A tryptophan midway along a helix marked this site on a death-on-curing family toxin from an Actinomycetes type II toxin-antitoxin system. Around it lay a hydrophobic surface edged with charged side chains.

Target: MIRVLSVGHVQLIYAEQVRAGRLRDFGLLDGAVAAPYQNVFGHELYPTLAQKAGKLLEGIQRVQAYTDGNKRLAWLSTMTLLEMNGQTIMEVSASEVDGFVRGLVGVPDAEVKAALWLNDRLTSFS

Starting minibinder, 92 residues: STEEIMEILYKELYEEVKEFKIEEEGVDDDDVVKEFLKEAKKAYKKRWKQDLKAANKMDGGDDDDDVEVKEDLTFALFFILFVRALLRQLRQ

Predicted structure:
């Protein structure tokens, strides 16, 4: 069973590690954080960890719930979700990560592209 | 206080790992539990540092030299969740 990253967890990450601005809209944040766990007629829309992580990354960045630091929050929250589930990604340079996250802005099917990128790099934490 | 909360959380985690080692590996040895947690924390801090470096790069800042992982309450909470995830994986 995939462990859930809550909106409370995300707010804590922002307050302690990002702190670039303030929360503008809690409802937008809550919705983006909850979206990976959507279930329609008993079927999960994002059944795998990589799919949930991709949706989380895309969603936090897209909704812009904070006044600043939304890309940083999206990345840190996504990595925390993976780590809570015993996974991480193989080593990738900070520049490559930055280019990847920036490359999702305004792109069709961004959550799918994020899920594929993450899944290709997913590894067990040991 | 924050220190008291962290002490309680780490004590509870210690007992969870100890129970796992007894139940799943047949090992009742405090040194084994302590070494497991030491290595898990080392690995988690390394990854968290990398995650922070990447996040800092997104604002055009430095991506290497001044990133320090503080073992505050936030770290403790997420580290504990990480260890619980490791234990679930090892059961499988």
């Amino acid at each position: 069973m995939i462990r859930v990253l809550s909106v409370g967890h995300v707010q804590l990450i922002y307050a302690e590690q990002v702190r670039a601005g303030r929360l503008r809209d809690f409802g937008l944040l809550d919705g983006a954080v909850a979206a990976p766990y959507q279930n329609v007629f008993g079927h999960e829309l994002y059944p795998t960890l990589a799919q949930k992580a991709g949706k989380l990354l895309e969603g936090i960045q897209r909704v812009q719930a904070y006044t600043d630091g939304n890309k940083r929050l999206a990345w840190l929250s996504t990595m925390t979700l993976l780590e809570m589930n015993g996974q991480t990604i193989m080593e990738v340079s900070a520049s490559e990560v930055d280019g990847f996250v920036r490359g999702l802005v305004g792109v069709p099917d961004a959550e799918v592209k994020a899920a594929l990128w993450l899944n290709d790099r997913l590894t067990s934490f040991s | 206080s924050t220190e008291e909360i962290m002490e309680i959380l780490y004590k509870e985690l210690y007992e969870e790992v100890k129970e796992f080692k007894i139940e799943e590996e047949g090992v009742d040895d405090d040194d084994v539990v302590k070494e497991f947690l030491k290595e898990a924390k080392k690995a988690y801090k390394k990854r968290w540092k990398q995650d922070l470096k990447a996040a800092n790069k997104m604002d055009g800042g430095d991506d290497d030299d001044d990133v320090e992982v503080k073992e505050d309450l936030t770290f403790a909470l997420f580290f504990i969740l990480f260890v619980r995830a490791l234990l679930r994986q090892l059961r499988q």

All structures and outcomes here were computed, so they remain plausible predictions that no measurement has checked.

The binder's helix 2 lay across target Arg72, Trp75 and Leu76, while its helix 3 ran from target Glu16 toward Met84 and Phe125. Each mutant carried two swaps in the parent, the best binder up to that point.

The first mutant combined Ala55→Glu and Ala85→Trp, which badly hurt predicted binding. On helix 2, Ala55 had nestled against target Arg72 and Leu76; on helix 3, Ala85 had met target Met84 and Asn85. Either larger side chain could have crowded the interface, but no reliable complex emerged to show which.

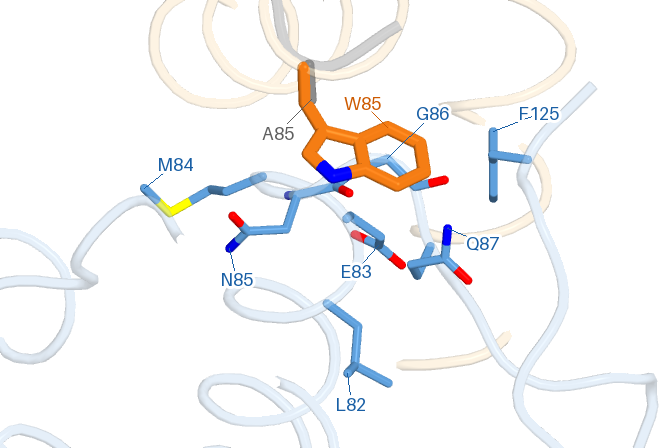
Ala85→Trp overlaid on the parent's pose near target Met84 and Asn85, with the old side chain gray, the new one orange and target residues blue. Throughout, dashed lines are the polar contacts of just the one model drawn; only those that persist from model to model count as bonds in the text.

With Asp51→Thr and Ala55→Lys applied, binding was presumably maintained. Threonine removed a helix 2 negative charge beside target Glu83 and reached target Trp75 and Leu76. Lysine kept alanine's contacts and hydrogen-bonded to the backbone of target Gln17, so position 55 could accept a flexible chain. Contacts lost by binder Trp48 and Leu52 may have offset these gains, and the parent stayed.

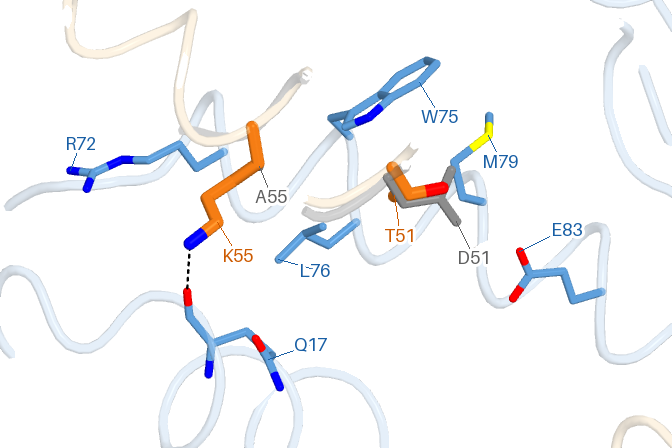
Asp51→Thr and Ala55→Lys beside target Gln17, Arg72, Trp75 and Glu83.

For the mutant with Gln50→Glu and Asp51→His, predicted affinity improved. Histidine stayed against target Met79 and replaced the likely repulsion from target Glu83 with a hydrogen bond. That plausibly outweighed placing the neighboring Glu50 near another acid, target Glu91. This mutant became the parent.

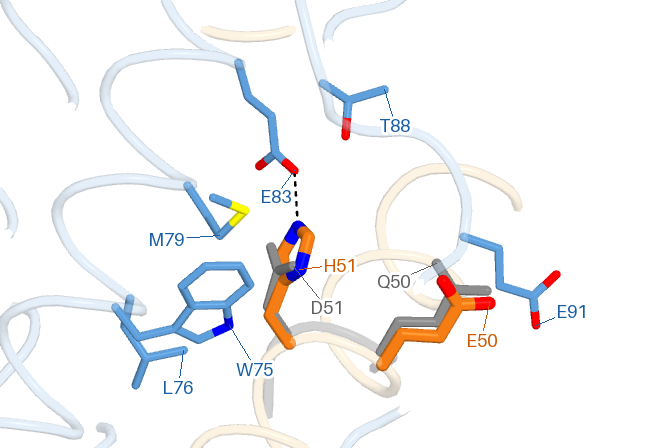
Gln50→Glu and Asp51→His near target Met79, Glu83 and Glu91.

For this binder, Glu50→Gln with Thr74→Ser helped modelled binding. Restoring glutamine exchanged a like-charge pairing for a hydrogen bond to target Glu91. Early in helix 3, serine kept threonine's contacts with target Leu12 and Glu16 and added hydrogen bonds to target Glu16 and Gln17, perhaps because shedding a methyl group let it settle closer. Either swap could have contributed, and both were carried forward.

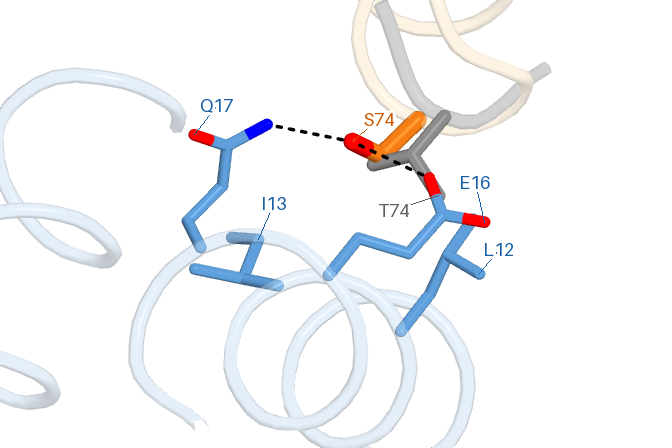
Thr74→Ser beside target Leu12, Glu16 and Gln17.

Next came Asp72→Arg and Ser74→His, which left predicted binding about the same. In the binder's loop, arginine removed an acid near target Glu16 but gave up a hydrogen bond to target Gln17. Histidine preserved serine's bonds to both, suggesting that these mattered more than small size at position 74. The parent was kept.

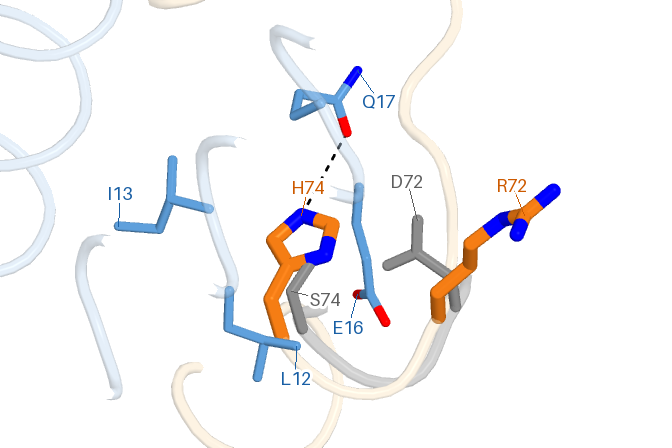
Asp72→Arg and Ser74→His near target Glu16 and Gln17.

With Asp59→Glu and Leu81→Glu in place, binding was expected to hold, and the parent remained. On helix 2, the longer Glu59 lost the salt bridge to target Arg72 and approached target Asp68. On helix 3, Glu81 gained a salt bridge to target Arg3 while still touching target Met84. The electrostatic loss and gain may have cancelled.

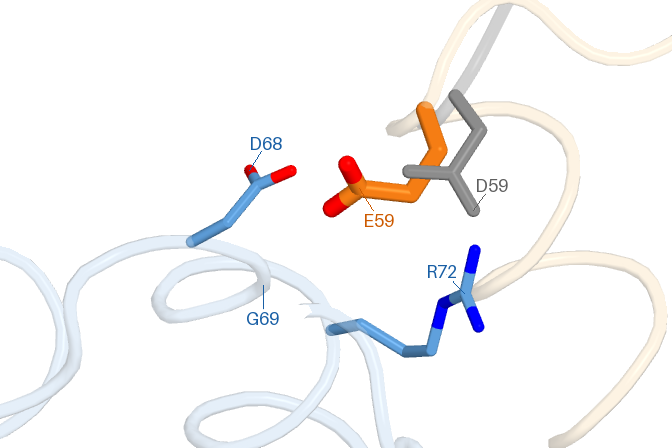
Asp59→Glu near target Asp68 and Arg72.

For the mutant with Ser74→Lys and Leu77→Met, computed affinity declined sharply. Lysine still lay against target Leu12 and Glu16 but made none of serine's hydrogen bonds, and binder Arg47 lost its bond to the target backbone. A turn along helix 3, methionine met target Leu12 more fully than leucine had, apparently too little to compensate.

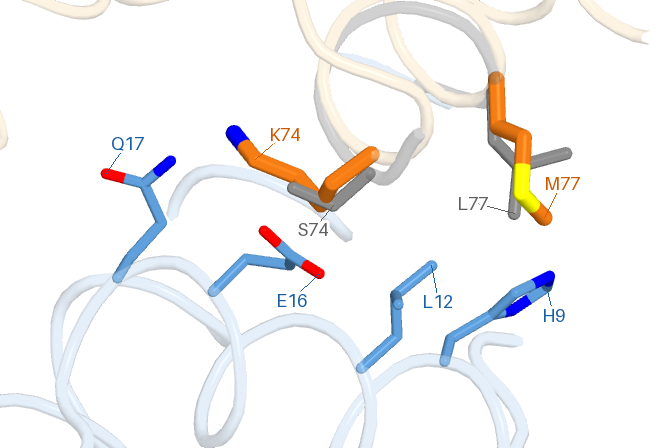
Ser74→Lys and Leu77→Met beside target His9, Leu12, Glu16 and Gln17.

The pair Asp63→Asn and Arg88→Ala was predicted to be binding-neutral and was not kept. The loop aspartate had only grazed target Ala94, and asparagine found no lasting partner. Late in helix 3, alanine gave up a hydrogen bond to the backbone of target Met84 but also removed a positive charge beside target Arg3, possibly an even trade.

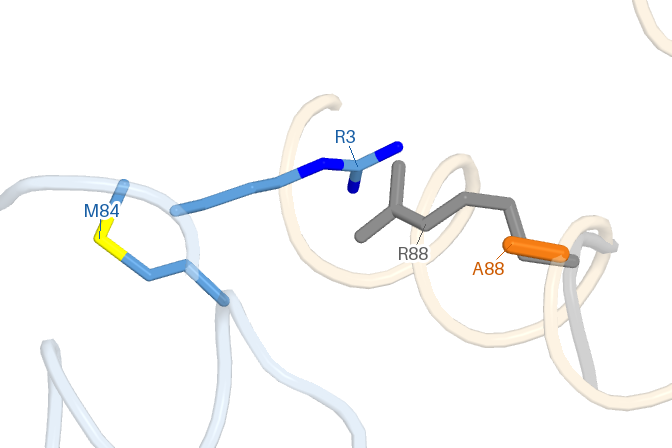
Arg88→Ala near target Arg3 and Met84.

Another mutant joined Arg47→His with Phe82→Met, and it hurt predicted binding. Both positions, one on each contacting helix, still touched target Phe125. The shorter histidine, however, lost arginine's hydrogen bond to the backbone of target Ile89. That loss, or the removal of an aromatic partner for target Phe125, could explain the decline.

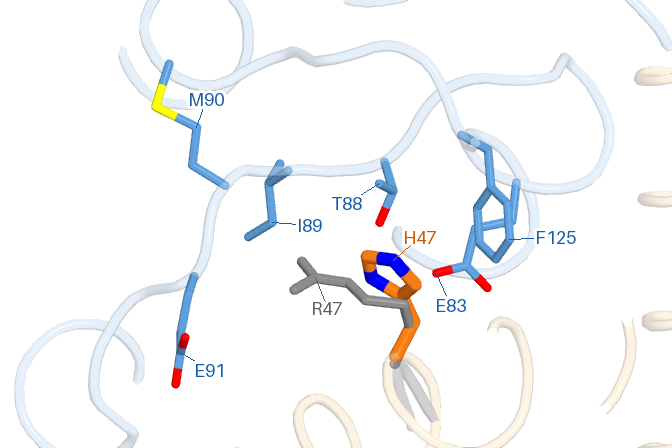
Arg47→His near target Thr88, Ile89 and Phe125.

With Met58→Phe and Ser74→Asn applied, binding was presumably much reduced. On helix 2, Met58 had reached among target Lys71, Arg72, Trp75, Asp98 and Val101. Phenylalanine kept these partners and added target Val97, but binder Lys57 and Asp59 lost contacts, as though the rigid ring had displaced them. Asn74 also lacked serine's bond to target Gln17 and the backbone bond with target Glu16, so either swap could have been responsible.

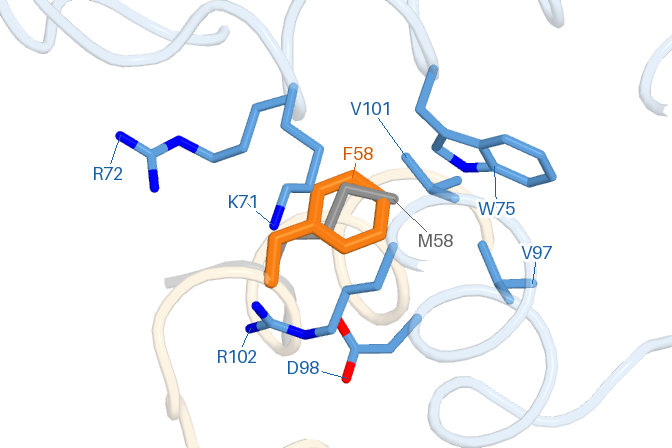
Met58→Phe among target Lys71, Arg72, Trp75, Val97 and Val101.

For the mutant with Ala43→Leu and Phe78→Trp, predicted affinity fell steeply. Ala43 on helix 2 had merely brushed target Phe125, whereas Phe78 on helix 3 had fitted among target His9, Ile13 and Thr80. An indole too large for that pocket was a reasonable suspect, though the mutant could not be placed reliably on the target.

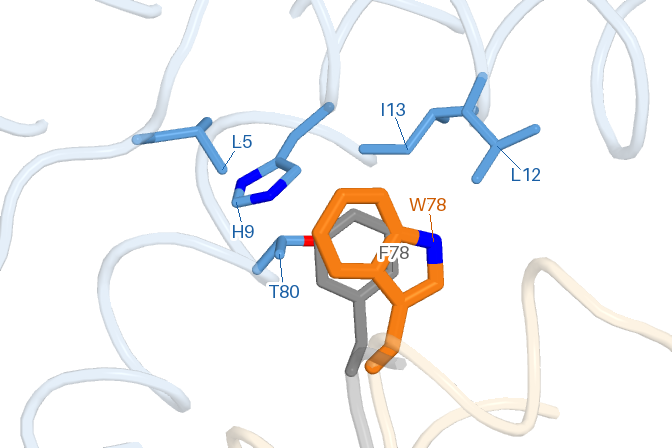
Phe78→Trp near target His9, Ile13 and Thr80.

For this binder, Gln50→Tyr with Ala55→Glu greatly hindered modelled binding. The swaps removed the glutamine bonded to target Glu91 and again introduced a carboxylate where alanine had met target Leu76. The binding arrangement was uncertain, as with the earlier Glu55 mutant. Burying an acid there may have been costly, although that swap was never tested alone.

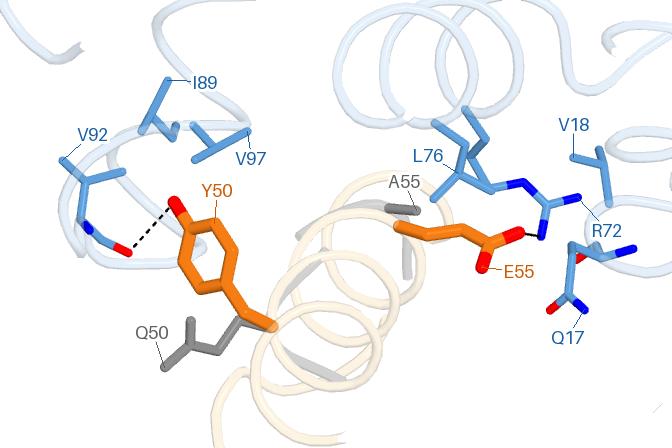
Gln50→Tyr and Ala55→Glu with target Arg72, Leu76, Ile89 and Val92.

Then came Leu73→Trp and Gln89→Leu, which hurt predicted binding. At opposite ends of helix 3, Leu73 had made a backbone hydrogen bond with target Glu16, and Gln89 had bonded to the backbone of target Gly86. Both bonds disappeared. Tryptophan leaned on target Leu12 and leucine on target Gly86, but nonpolar contact seemed a poor substitute.

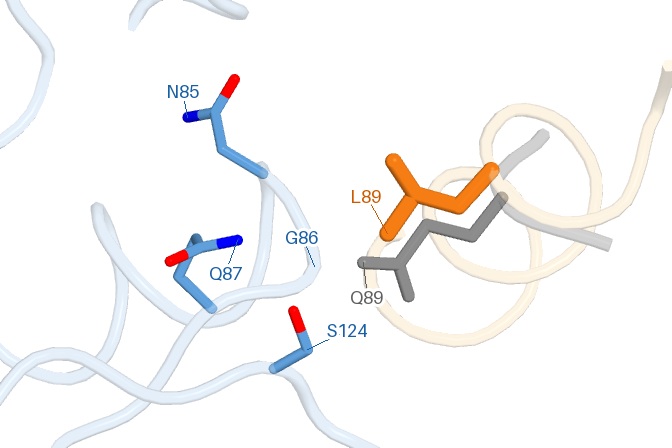
Gln89→Leu near target Asn85, Gly86 and Gln87.

With Asp59→Asn and Phe78→Ile in place, binding was expected to weaken. Asparagine held target Arg72 through a hydrogen bond instead of a salt bridge. Isoleucine still touched target Thr80 but no longer reached target His9 or Ile13, which suggested an underfilled pocket.

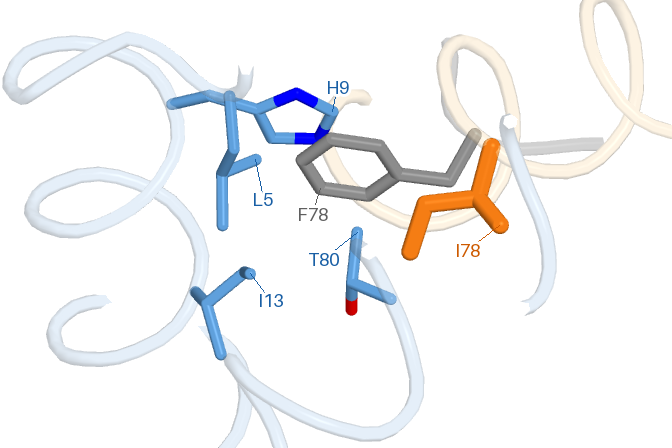
Phe78→Ile near target His9, Ile13 and Thr80.

For the mutant with Leu52→Asn and Leu81→Lys, computed affinity dropped a long way. On helix 2, asparagine gained a hydrogen bond to target Gln17 but set a polar group against target Leu76, which also lost contact with binder Trp48. Binder Arg47 lost its bond to target Ile89 as well. Lysine still touched target Met84, yet its charge may have been unwelcome near target Arg3, where glutamate had been tolerated.

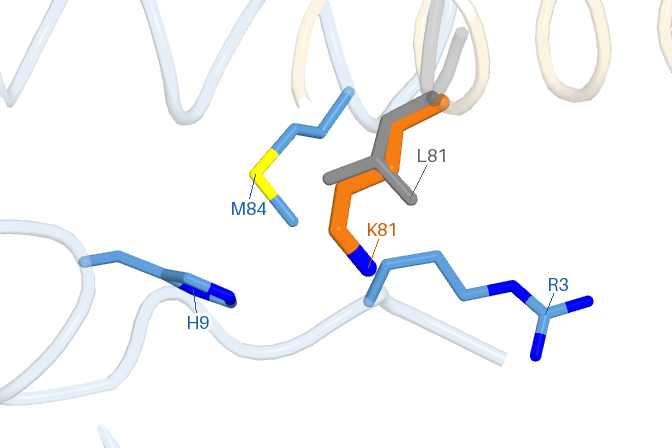
Leu81→Lys near target Arg3, His9 and Met84.

Together, Ala55→Trp and Leu77→Ile severely hindered predicted binding. No dependable complex was available to inspect. Because binder Leu77 had only skimmed the target, the likelier cause was a bulky ring forced against target Arg72 and Leu76, unable to bend away as lysine could.

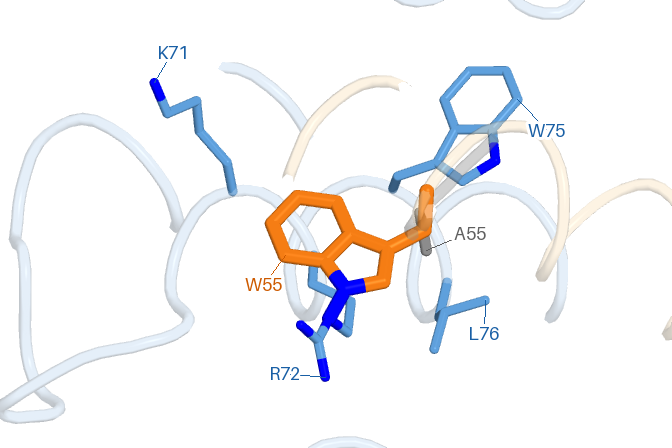
Ala55→Trp near target Arg72, Trp75 and Leu76.

A further mutant paired Asp59→Asn with Asp72→Asn, and it helped predicted binding. Asn59 again hydrogen-bonded to target Arg72. In the binder's loop, Asn72 lost a bond to target Gln17 but stayed against target Glu16 without a repelling charge. That relief plausibly contributed, though neither swap was isolated. The result also pointed to Phe78→Ile as the liability in the earlier Asn59 mutant. Both asparagines were kept.

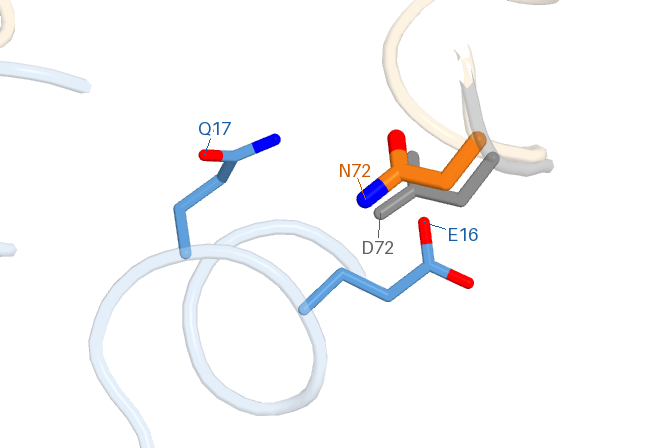
Asp72→Asn beside target Glu16 and Gln17.

That mutant was the best design overall, carrying Asp51→His, Asp59→Asn, Asp72→Asn and Thr74→Ser. Its interface was modelled with confidence, and its predicted binding was far better than the starting design's.

Final sequence: STEEIMEILYKELYEEVKEFKIEEEGVDDDDVVKEFLKEAKKAYKKRWKQHLKAANKMNGGDDDDDVEVKENLSFALFFILFVRALLRQLRQ

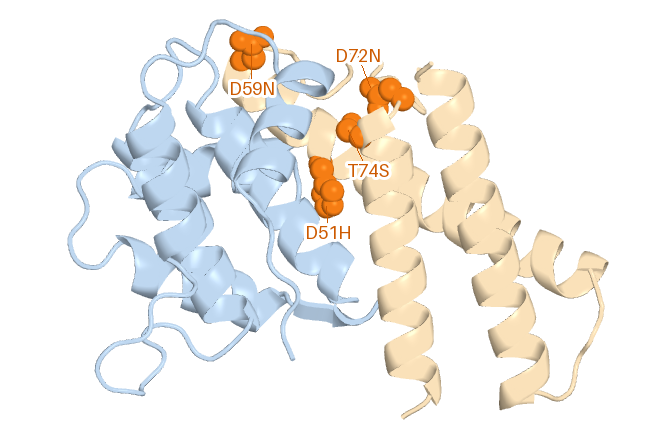
The final complex, with the target pale blue, the binder pale orange and the side chains changed from the start as orange spheres.

The predictions favored a binder with closely fitted nonpolar side chains: Met58 beside target Trp75, Trp48, Leu52 and Ala55 over target Leu76, and Phe78 among target His9, Ile13 and Thr80. Around these, they favored polar, nonacidic partners for the target's glutamates: Gln50 for Glu91, His51 for Glu83, and Asn72 and Ser74 for Glu16. Binder position 74 did best when bonded to both target Glu16 and Gln17, while Asn59 sufficed for target Arg72. Binder Arg47, Leu73 and Gln89 also appeared worth keeping.

Since the swaps came in pairs, the cautions remained inferences. On the binder, the predictions argued against glutamate or tryptophan at 55, a rigid ring at 58, a larger or smaller side chain at 78, asparagine at 52, a positive charge at 81, and trading hydrogen bonds at the rim for hydrophobic bulk.